# Designing a minibinder against GldH

The surface in question on the gliding motility lipoprotein GldH combines β-strands with neighbouring loops, offering aromatic side chains, charged groups and backbone hydrogen-bonding partners. Every structure and outcome here is a computational prediction, and none comes from an assay.

Target sequence: MNKLVAFFLLSVMFVSCESNTVFSETQSMEDYWGAGEVVEFKLPQMDSLKNYNLFLNIRNTNDYKFNNIFLIVSMNFPHGKTVTDTLEYRMANPDGSWMGQGIGDIKENKLWYKEHVQFFEEGNYTVDIAQAMRNNGAVEGVTKLEGITDVGFSVEEAVKQ

Starting binder, 91 residues: EPQRPRVITPEFVDDLEDVADDFDGDLGNPAEALDAIAAVLAKHGYRLYDDEDDDDGYDEQSILSALQQFQSEGNIDELIRFLLSFKLVRA

This is the structural model for those sequences.
């Protein structure tokens, strides 16, 4: 077998995705992400004996005007418990280039939300995601956040430690 | 490797509430109020950008107004969102 063909085949094997993803959904924003606009994901029944890694997926274009993003993320438990986190992520490097991946105008950001989570309660969990952006020095929130095209949530099985 | 968040903790919220309680209804000591806010921010990994040559620096009057608004309305979430809207400088 020719060395170039063997190297290509080996490279494909190493990037081959045996997906450990058990949930992945994305919702498209129409024109902007409004203040108070909550993006909700309903999770399927999870295996209570497994550990999971939870991610947020954010797609942006060059219309996004900030170097970072603040998100309020609420996990709603089947029996009424809610856990709310306020999270900050960088969207751009110090030189202004986007940290997200992509060849075209849209950059994909895969962001850690929580690591090694167990879903102990039976029933359906839901996740609510809202933006909490402010203009620099402004008291009022950004009512129409432009440049975010998609908001997603994904769940992967974690490797047992 | 996916990026990890900076998390806003209950301790951060509690520390900001303590500042507001210390200055409840009386900002006659604005310099002390600003120092207390800066100390809480620093404790939790934030530092307000204060570059003399850059117009994106923080505005003291806006910070004091936000603190007064919180004291009158009691909405800690709005105060937190406002303070975190400023440009951050990593130590």
């Amino acid at each position: 077998m020719n060395k170039l063909v063997a190297f290509f085949l080996l490279s494909v094997m190493f990037v081959s995705c045996e997906s450990n993803t058990v949930f992945s959904e994305t919702q498209s924003m129409e024109d902007y992400w409004g203040a108070g606009e909550v993006v909700e994901f309903k999770l399927p029944q999870m295996d209570s004996l497994k550990n999971y890694n939870l991610f947020l997926n954010i797609r942006n274009t060059n219309d996004y005007k900030f170097n970072n993003i603040f998100l309020i993320v609420s996990m709603n438990f089947p029996h009424g418990k809610t856990v709310t986190d306020t999270l900050e992520y960088r969207m751009a490097n110090p030189d202004g280039s986007w940290m997200g991946q992509g060849i075209g105008d849209i950059k994909e950001n895969k962001l850690w939300y929580k690591e090694h989570v167990q879903f102990f309660e039976e029933g359906n969990y839901t996740v609510d995601i809202a933006q909490a952006m402010r203009n620099n020095g402004a008291v009022e929130g950004v009512t129409k956040l432009e440049g975010i095209t998609d908001v997603g949530f994904s769940v992967e099985e974690a490797v047992k430690q | 490797e996916p990026q990890r968040p900076r998390v806003i903790t209950p301790e951060f919220v509690d520390d900001l509430e303590d500042v507001a309680d210390d200055f409840d209804g009386d900002l006659g000591n604005p310099a002390e109020a600003l120092d207390a806010i800066a100390a809480v921010l620093a404790k939790h990994g934030y530092r307000l950008y204060d570059d003399e040559d850059d117009d994106d620096g923080y505005d003291e009057q806006s910070i004091l107004s936000a603190l007064q608004q919180f004291q009158s309305e009691g909405n800690i979430d709005e105060l937190i969102r406002f303070l975190l809207s400023f440009k951050l400088v990593r130590a």

Each variant changes the binder and is compared with the template, the best design so far.

## 1. R4E and K87R

The starting design has no reliably modelled position on GldH, so binder loop residues Arg4 and Lys87 have no known partners. What comes of reversing one charge and keeping the other?

Predicted affinity decreases. The placement remains uncertain, so contacts cannot say why.

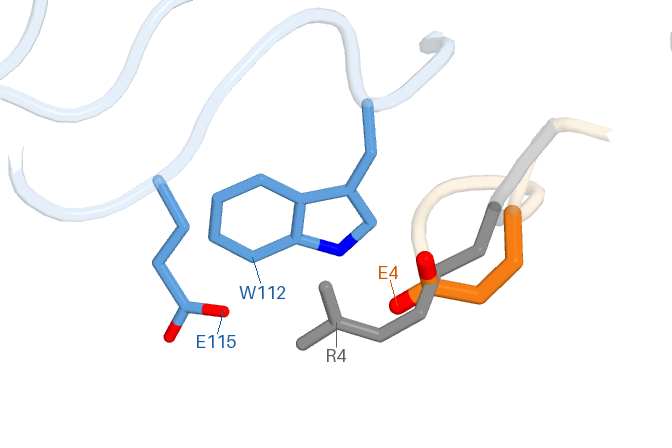
R4E with target Trp112 and Glu115; close-ups show old side chains in gray, new ones in orange and target residues in blue. Here and below, any dashes link polar atoms that lie close in one sampled model; the text follows the consensus of the predictions, so the two can differ.

## 2. E1R and P5L

Binder Glu1 and Pro5 also lack defined partners. How does the N-terminal loop fare with a positive tip and a more flexible backbone?

It gives a decrease in predicted affinity, again without a trustworthy pose to interpret.

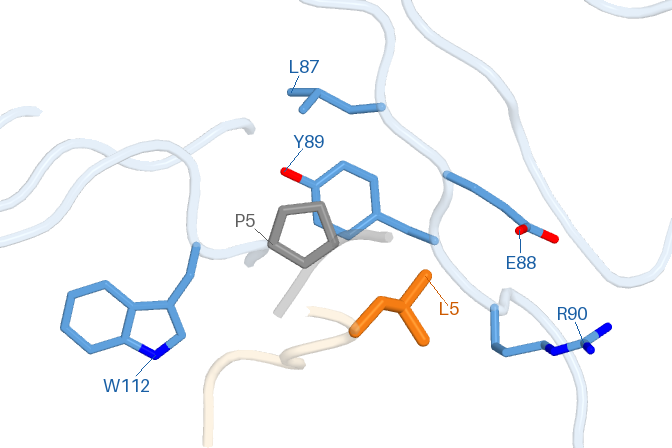
P5L with target Leu87, Glu88, Tyr89, Arg90 and Trp112.

## 3. Y46R, E73Q, R81I and L88N

Binder Tyr46 and Leu88 lie in loops, Glu73 in helix 3 and Arg81 in helix 4, all without established contacts. What happens when they change together?

Predicted affinity increases greatly, and this variant becomes the template. Arg46 forms a salt bridge with target Glu88, while Ile81 rests against target Phe70, Thr86 and Arg134. Asn88 lies against target Phe66 and hydrogen-bonds with the backbones of Asn67 and Arg134. Gln73 has no lasting partner. Charge pairing, hydrophobic burial and hydrogen bonding probably cooperate, but no single change can take the credit.

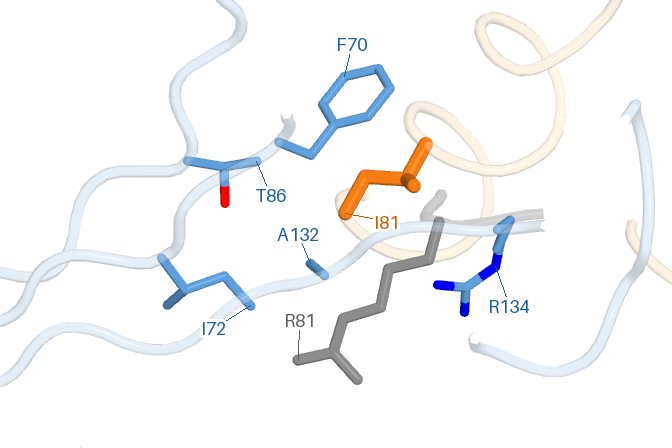
R81I with target Phe70, Ile72, Thr86, Ala132 and Arg134.

## 4. Q69K

In helix 3, binder Gln69 only grazes target Val139. What does a positive charge do here?

A large increase in predicted affinity follows, and Lys69 joins the template. It lies along target Val139 and forms a salt bridge with Glu140. Lysine probably suits this spot because its hydrocarbon stem covers the valine while its tip reaches the acid. The binder's N-terminal loop also adjusts, with Pro2 gaining target Leu111 and Arg6 losing its salt bridge to target Glu88.

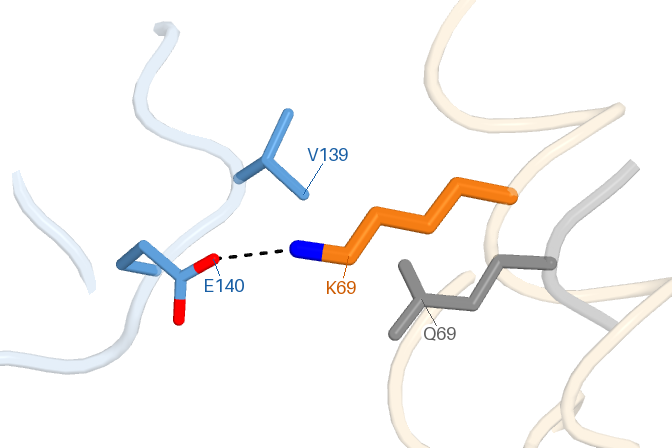
Q69K with target Val139 and Glu140.

## 5. S85I

Binder Ser85, just after helix 4, lightly touches target Phe70, Arg134, Asn136 and Gly137. How does a branched hydrophobic side chain compare?

Predicted affinity decreases sharply. Ile85 meets target Phe66, Phe70, Met133 and Arg134, but binder Ile8 loses target Phe70, and the binder's own Phe70 loses target Val139. The extra bulk seems to gain local contact by displacing other parts of the interface.

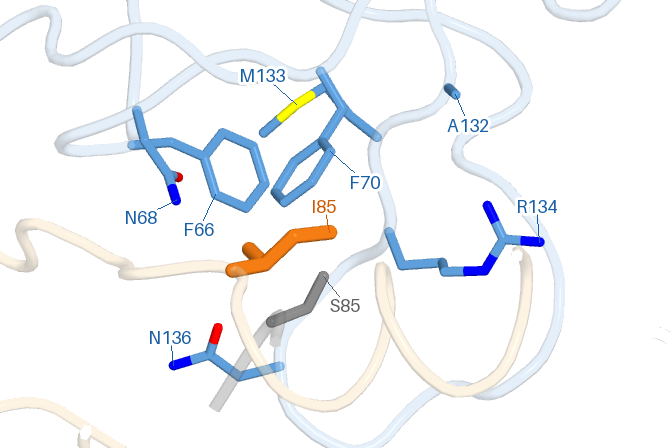
S85I with target Phe66, Asn68, Phe70, Ala132, Met133, Arg134 and Asn136.

## 6. F82L and V89L

Binder Phe82 in helix 4 covers target Gly137, Ala138 and Val139, while loop residue Val89 skims target Lys65, Phe66 and Asn67. What does leucine at both positions bring?

The result is a large decrease in predicted affinity. Leu89 settles against target Phe66, but Leu82 no longer covers Ala138. A flat ring may fit that small-residue loop better, though either change could be responsible.

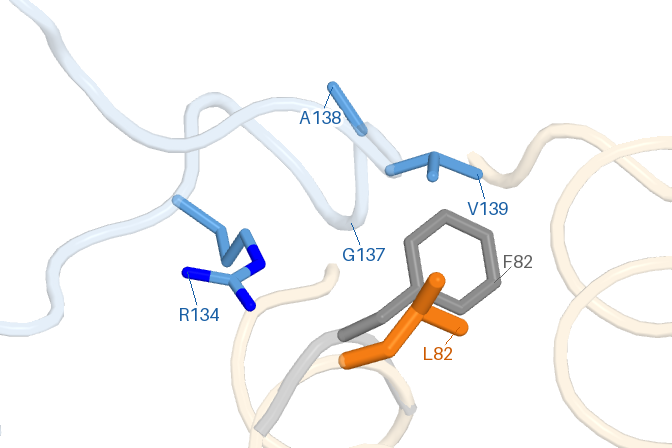
F82L with target Arg134, Gly137, Ala138 and Val139.

## 7. E78L and F86E

Binder Glu78 in helix 4 forms a salt bridge with target Arg134, and loop residue Phe86 rests on target Gly137. What follows from moving the acid from 78 to 86?

Predicted affinity decreases. Glu86 hydrogen-bonds with target Asn67 and Asn68, but Leu78 only brushes Arg134. The new bonds may not repay the lost charge pair.

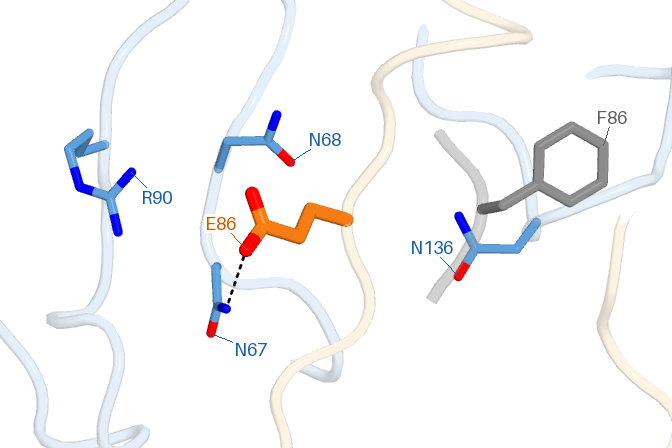
F86E with target Asn67, Asn68, Arg90 and Asn136, the old binder laid onto the new pose.

## 8. Q3D, I8V, R46F and N88D

Binder Gln3 contacts target Tyr89 and Arg90 and pairs backbones with Trp112. Ile8 touches target Phe70 and pairs backbones with Thr86. Arg46 holds target Glu88, and Asn88 meets target Phe66, Asn67 and Arg134. How does the complex respond to changing all these loop residues?

Predicted affinity decreases steeply, and the binder can no longer be placed reliably. Phenylalanine cannot keep the salt bridge, and aspartate lacks asparagine's side-chain hydrogen-bond donor. Both are plausible costs, but neither is isolated.

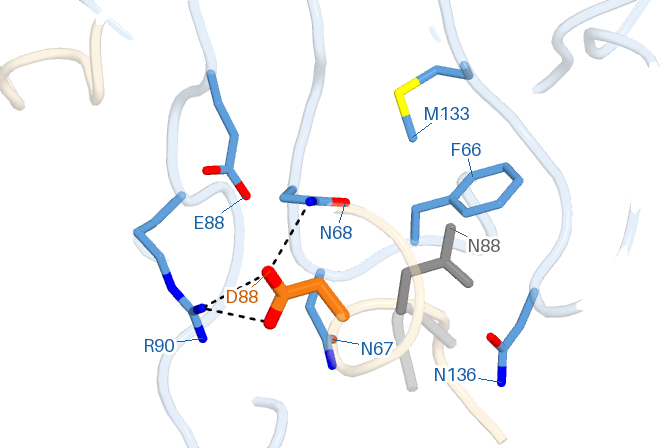
N88D with target Phe66, Asn67, Asn68, Glu88, Arg90, Met133 and Asn136.

## 9. Q3W

Binder Gln3 lies against target Tyr89 and Arg90, hydrogen-bonding to the backbones of Arg90 and Trp112. What difference does a large ring make?

Here predicted affinity decreases. Trp3 keeps those bonds, adds a backbone bond with target Lys110, and shifts to target Met99, Asn109 and Leu111. Binder Pro2, Pro5 and Val7 each lose contact, suggesting that the ring pulls the segment out of its fit.

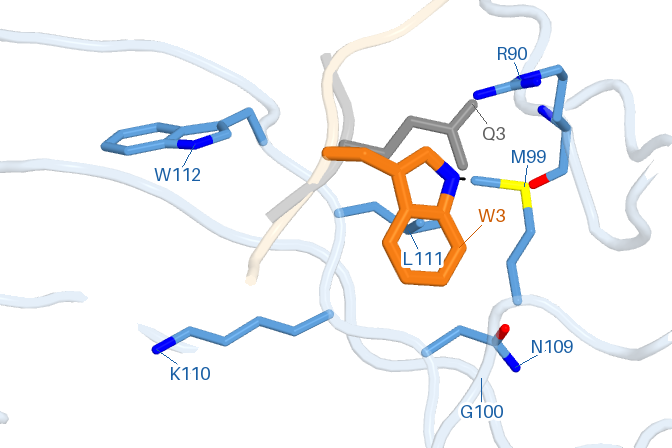
Q3W with target Arg90, Met99, Gly100, Asn109, Lys110, Leu111 and Trp112.

## 10. P2W

Binder Pro2 nestles among target Phe55, Lys110, Leu111 and Trp112. How does tryptophan fare among these partners?

The decrease in predicted affinity is large. Trp2 keeps the others but loses target Leu111, and neighbouring Gln3 leaves target Tyr89 and Arg90. Proline's compact, rigid ring may be what seats this end of the chain.

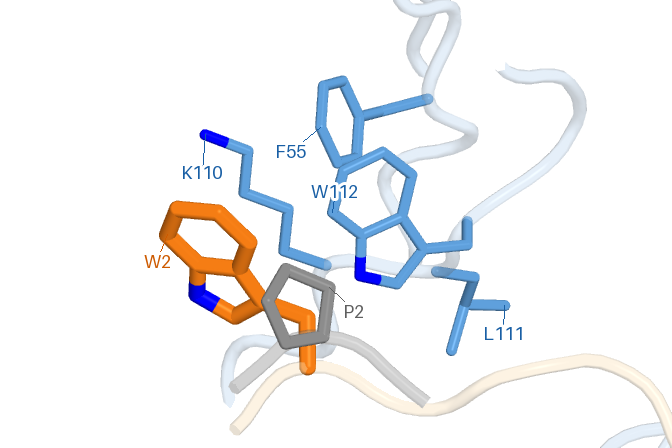
P2W with target Phe55, Lys110, Leu111 and Trp112.

## 11. L84F and K87E

Binder Leu84 in helix 4 touches target Phe70, and the backbone of Lys87 hydrogen-bonds to target Asn67 and Asn136. What do a ring and a charge reversal do?

Together they decrease predicted affinity markedly. Phe84 keeps target Phe70 and reaches Glu88, while Glu87 loses the bond to Asn136. Crowding could contribute, as could another acid on an already acidic binder.

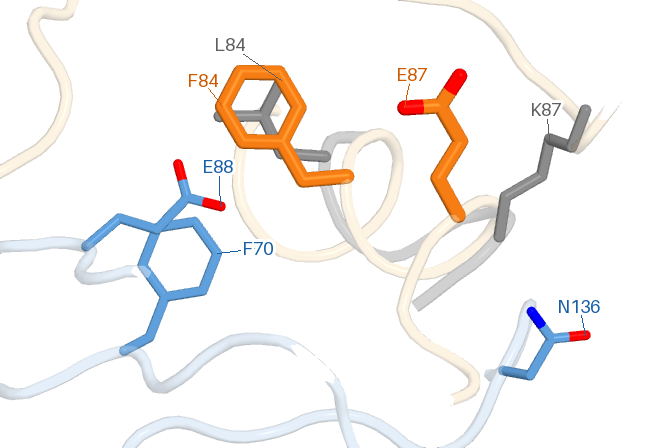
K87E and L84F with target Phe70, Glu88 and Asn136.

## 12. F86Y and A91Q

Binder Phe86 rests on target Gly137, and terminal Ala91 grazes target Pro94, Asp95 and Gly96. What is the effect of more polar side chains?

Predicted affinity decreases. Tyr86 leaves Gly137 and merely skims target Asn136, while Gln91 stays loosely near Pro94 and Gly96. These small differences offer no clear explanation.

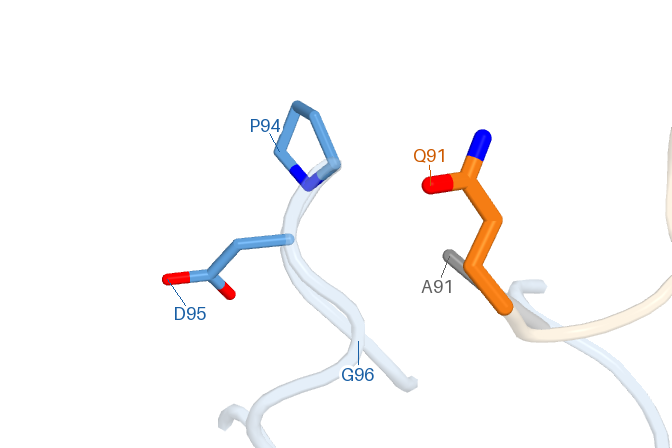
A91Q with target Pro94, Asp95 and Gly96.

## 13. I8Q

Binder Ile8 sits against target Phe70 and Thr86, pairing backbones with the latter. How does a polar side chain behave there?

This single change decreases predicted affinity greatly. Gln8 loses those contacts and only grazes target Glu88. Isoleucine is hydrophobic and favors extended backbones, so it probably both covers the aromatic ring and supports the strand-like pairing.

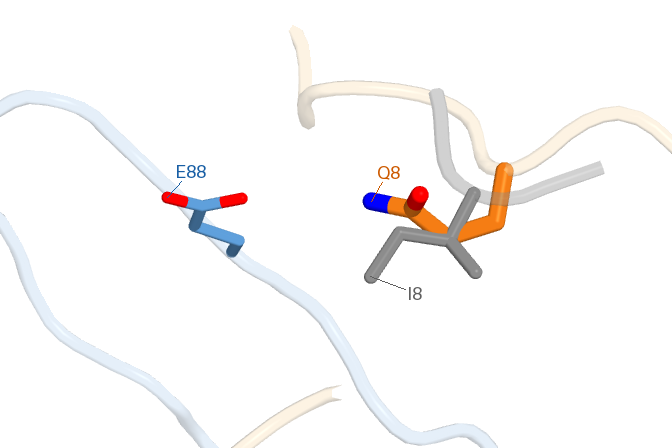
I8Q with target Glu88, the old binder laid onto the new pose.

## 14. F82Y and F86T

Binder Phe82 covers target Gly137 through Val139, and Phe86 also touches Gly137. What happens with a hydroxyl on the first and a smaller residue at the second?

Predicted affinity increases, and both changes enter the template. Tyr82 retains the same partners, while Thr86 only brushes target Asn136. Binder Asp56 now meets Asn136, and binder Tyr58 lies against Gly137 and hydrogen-bonds to its backbone. Removing the ring at 86 may let them approach, although the two changes are not separated.

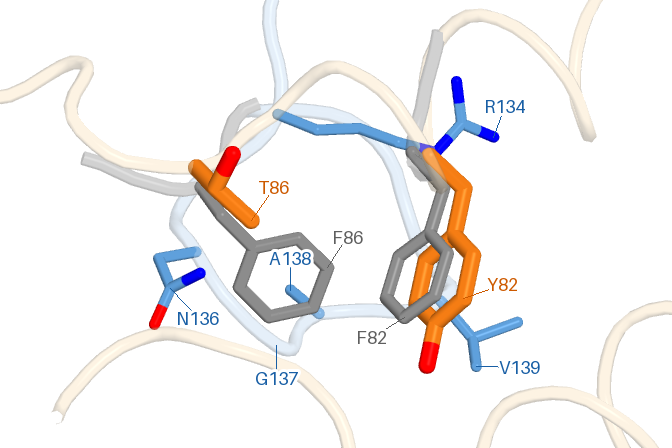
F82Y and F86T with target Arg134, Asn136, Gly137, Ala138 and Val139.

## 15. P2I, K87R, N88S and A91T

Binder Pro2 sits in the target's Phe55 and Trp112 patch. Near the other end, Lys87 bonds to target Asn67, Asn88 meets target Phe66, Asn67 and Arg134, and Ala91 skims target Pro94 through Gly96. What comes of altering both ends?

Predicted affinity shows a steep decrease. Ile2 keeps proline's partners and adds a backbone bond to target Trp112. However, Arg87 loses its Asn67 bond, Ser88 shifts to target Lys65, and Thr91 has no stable partner. Binder Asp56 and Tyr58 lose hydrogen bonds too, so a loosened hold on the target's loops is a likely cost.

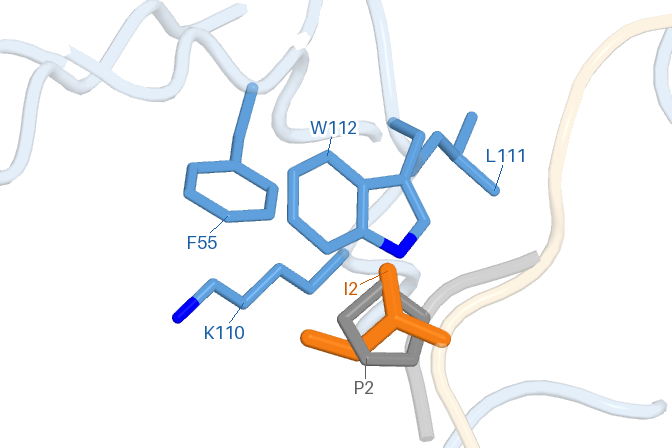
P2I with target Phe55, Lys110, Leu111 and Trp112.

## 16. R4M, E78S, Y82L and R90Q

Binder Arg4 touches target Trp112 and pairs with Glu115, Glu78 pairs with target Arg134, and Tyr82 covers target Gly137 through Val139. Binder Arg90 lies against target Phe66, Ala92, Gly96 and Trp98, bonding to the Lys65 and Gly96 backbones. What follows from removing the charges and the ring?

Predicted affinity decreases substantially, and the pose shifts. Met4 keeps only Trp112, Ser78 has no steady partner, Leu82 grazes Arg134, and Gln90 retains only Gly96. Lost salt bridges and lost surface coverage probably share the cost.

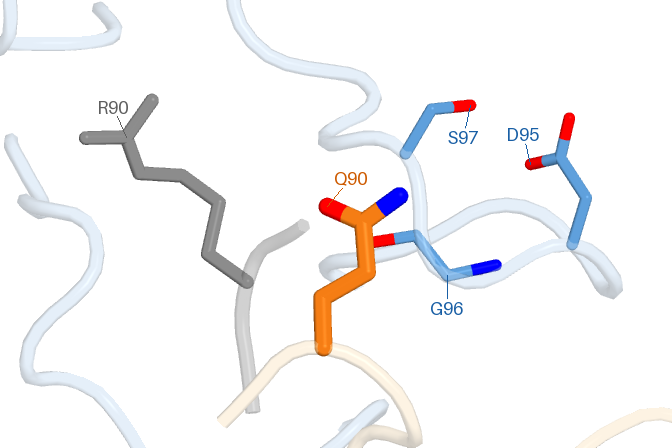
R90Q with target Asp95, Gly96 and Ser97, the old binder laid onto the new pose.

## 17. V89A

Binder Val89 makes only glancing contact with target Lys65, Phe66 and Asn67. How much does trimming it matter?

There is a large decrease in predicted affinity. Ala89 still skims Asn67, but binder Lys87 loses its bond there, Asn88 leaves target Phe66, and Asp56 no longer rests on target Asn136. Valine's branching near the backbone, which both alanine and leucine lack, may hold its neighbours in position.

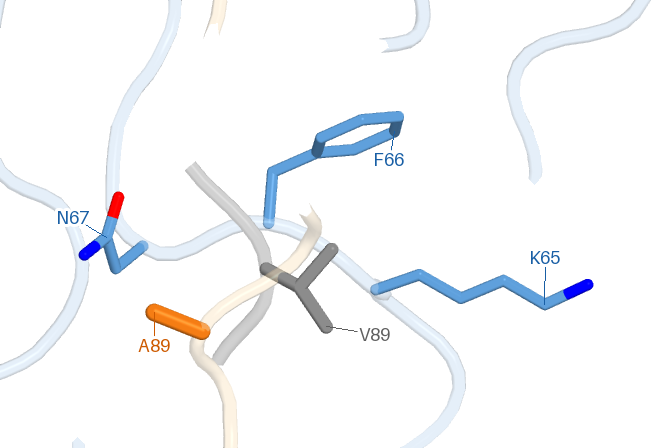
V89A with target Lys65, Phe66 and Asn67.

## What GldH wants from a binder

The best design is variant 14, which carries Y46R, Q69K, E73Q, R81I, F82Y, F86T and L88N. Its predicted affinity is far above the start's, and its interface is confidently modelled.

Final binder: EPQRPRVITPEFVDDLEDVADDFDGDLGNPAEALDAIAAVLAKHGRRLYDDEDDDDGYDEQSILSALQKFQSQGNIDELIIYLLSTKNVRA

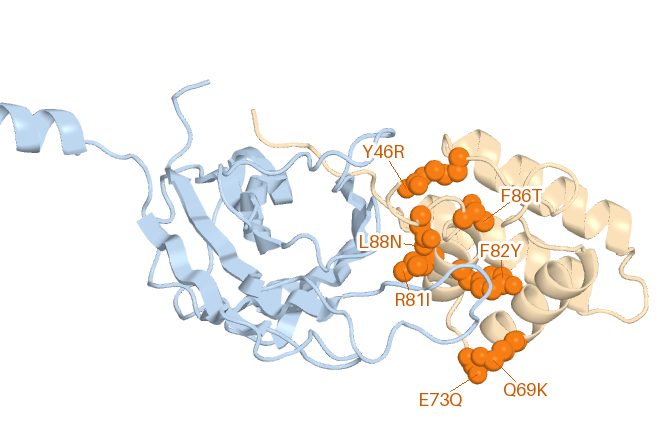
The final complex, with the target pale blue, the binder pale orange and side chains that differ from the start as orange spheres.

The predictions favor an extended N-terminal segment that pairs backbones with target Thr86, Glu88 and Trp112, using compact Pro2, slender Gln3 and hydrophobic Ile8. They also favor complementary charges. The clearest case is binder Lys69 beside target Glu140; binder Arg4, Arg46 and Glu78, facing target Glu115, Glu88 and Arg134, are tested only in combinations.

In helix 4, the favored pattern is aliphatic Ile81 and Leu84 against target Phe70, with an aromatic ring at binder position 82 over target Gly137 through Val139. The binder's C-terminal loop fares best with small residues at 85 and 86, hydrogen-bonding Asn88, branched Val89 and long Arg90 reaching target Trp98.

The predictions disfavor bulky replacements at binder positions 2, 3 and 85, glutamine at 8, and trimming Val89. A side chain that gains contacts can still lower predicted affinity, and one with few contacts may be holding its neighbours in place.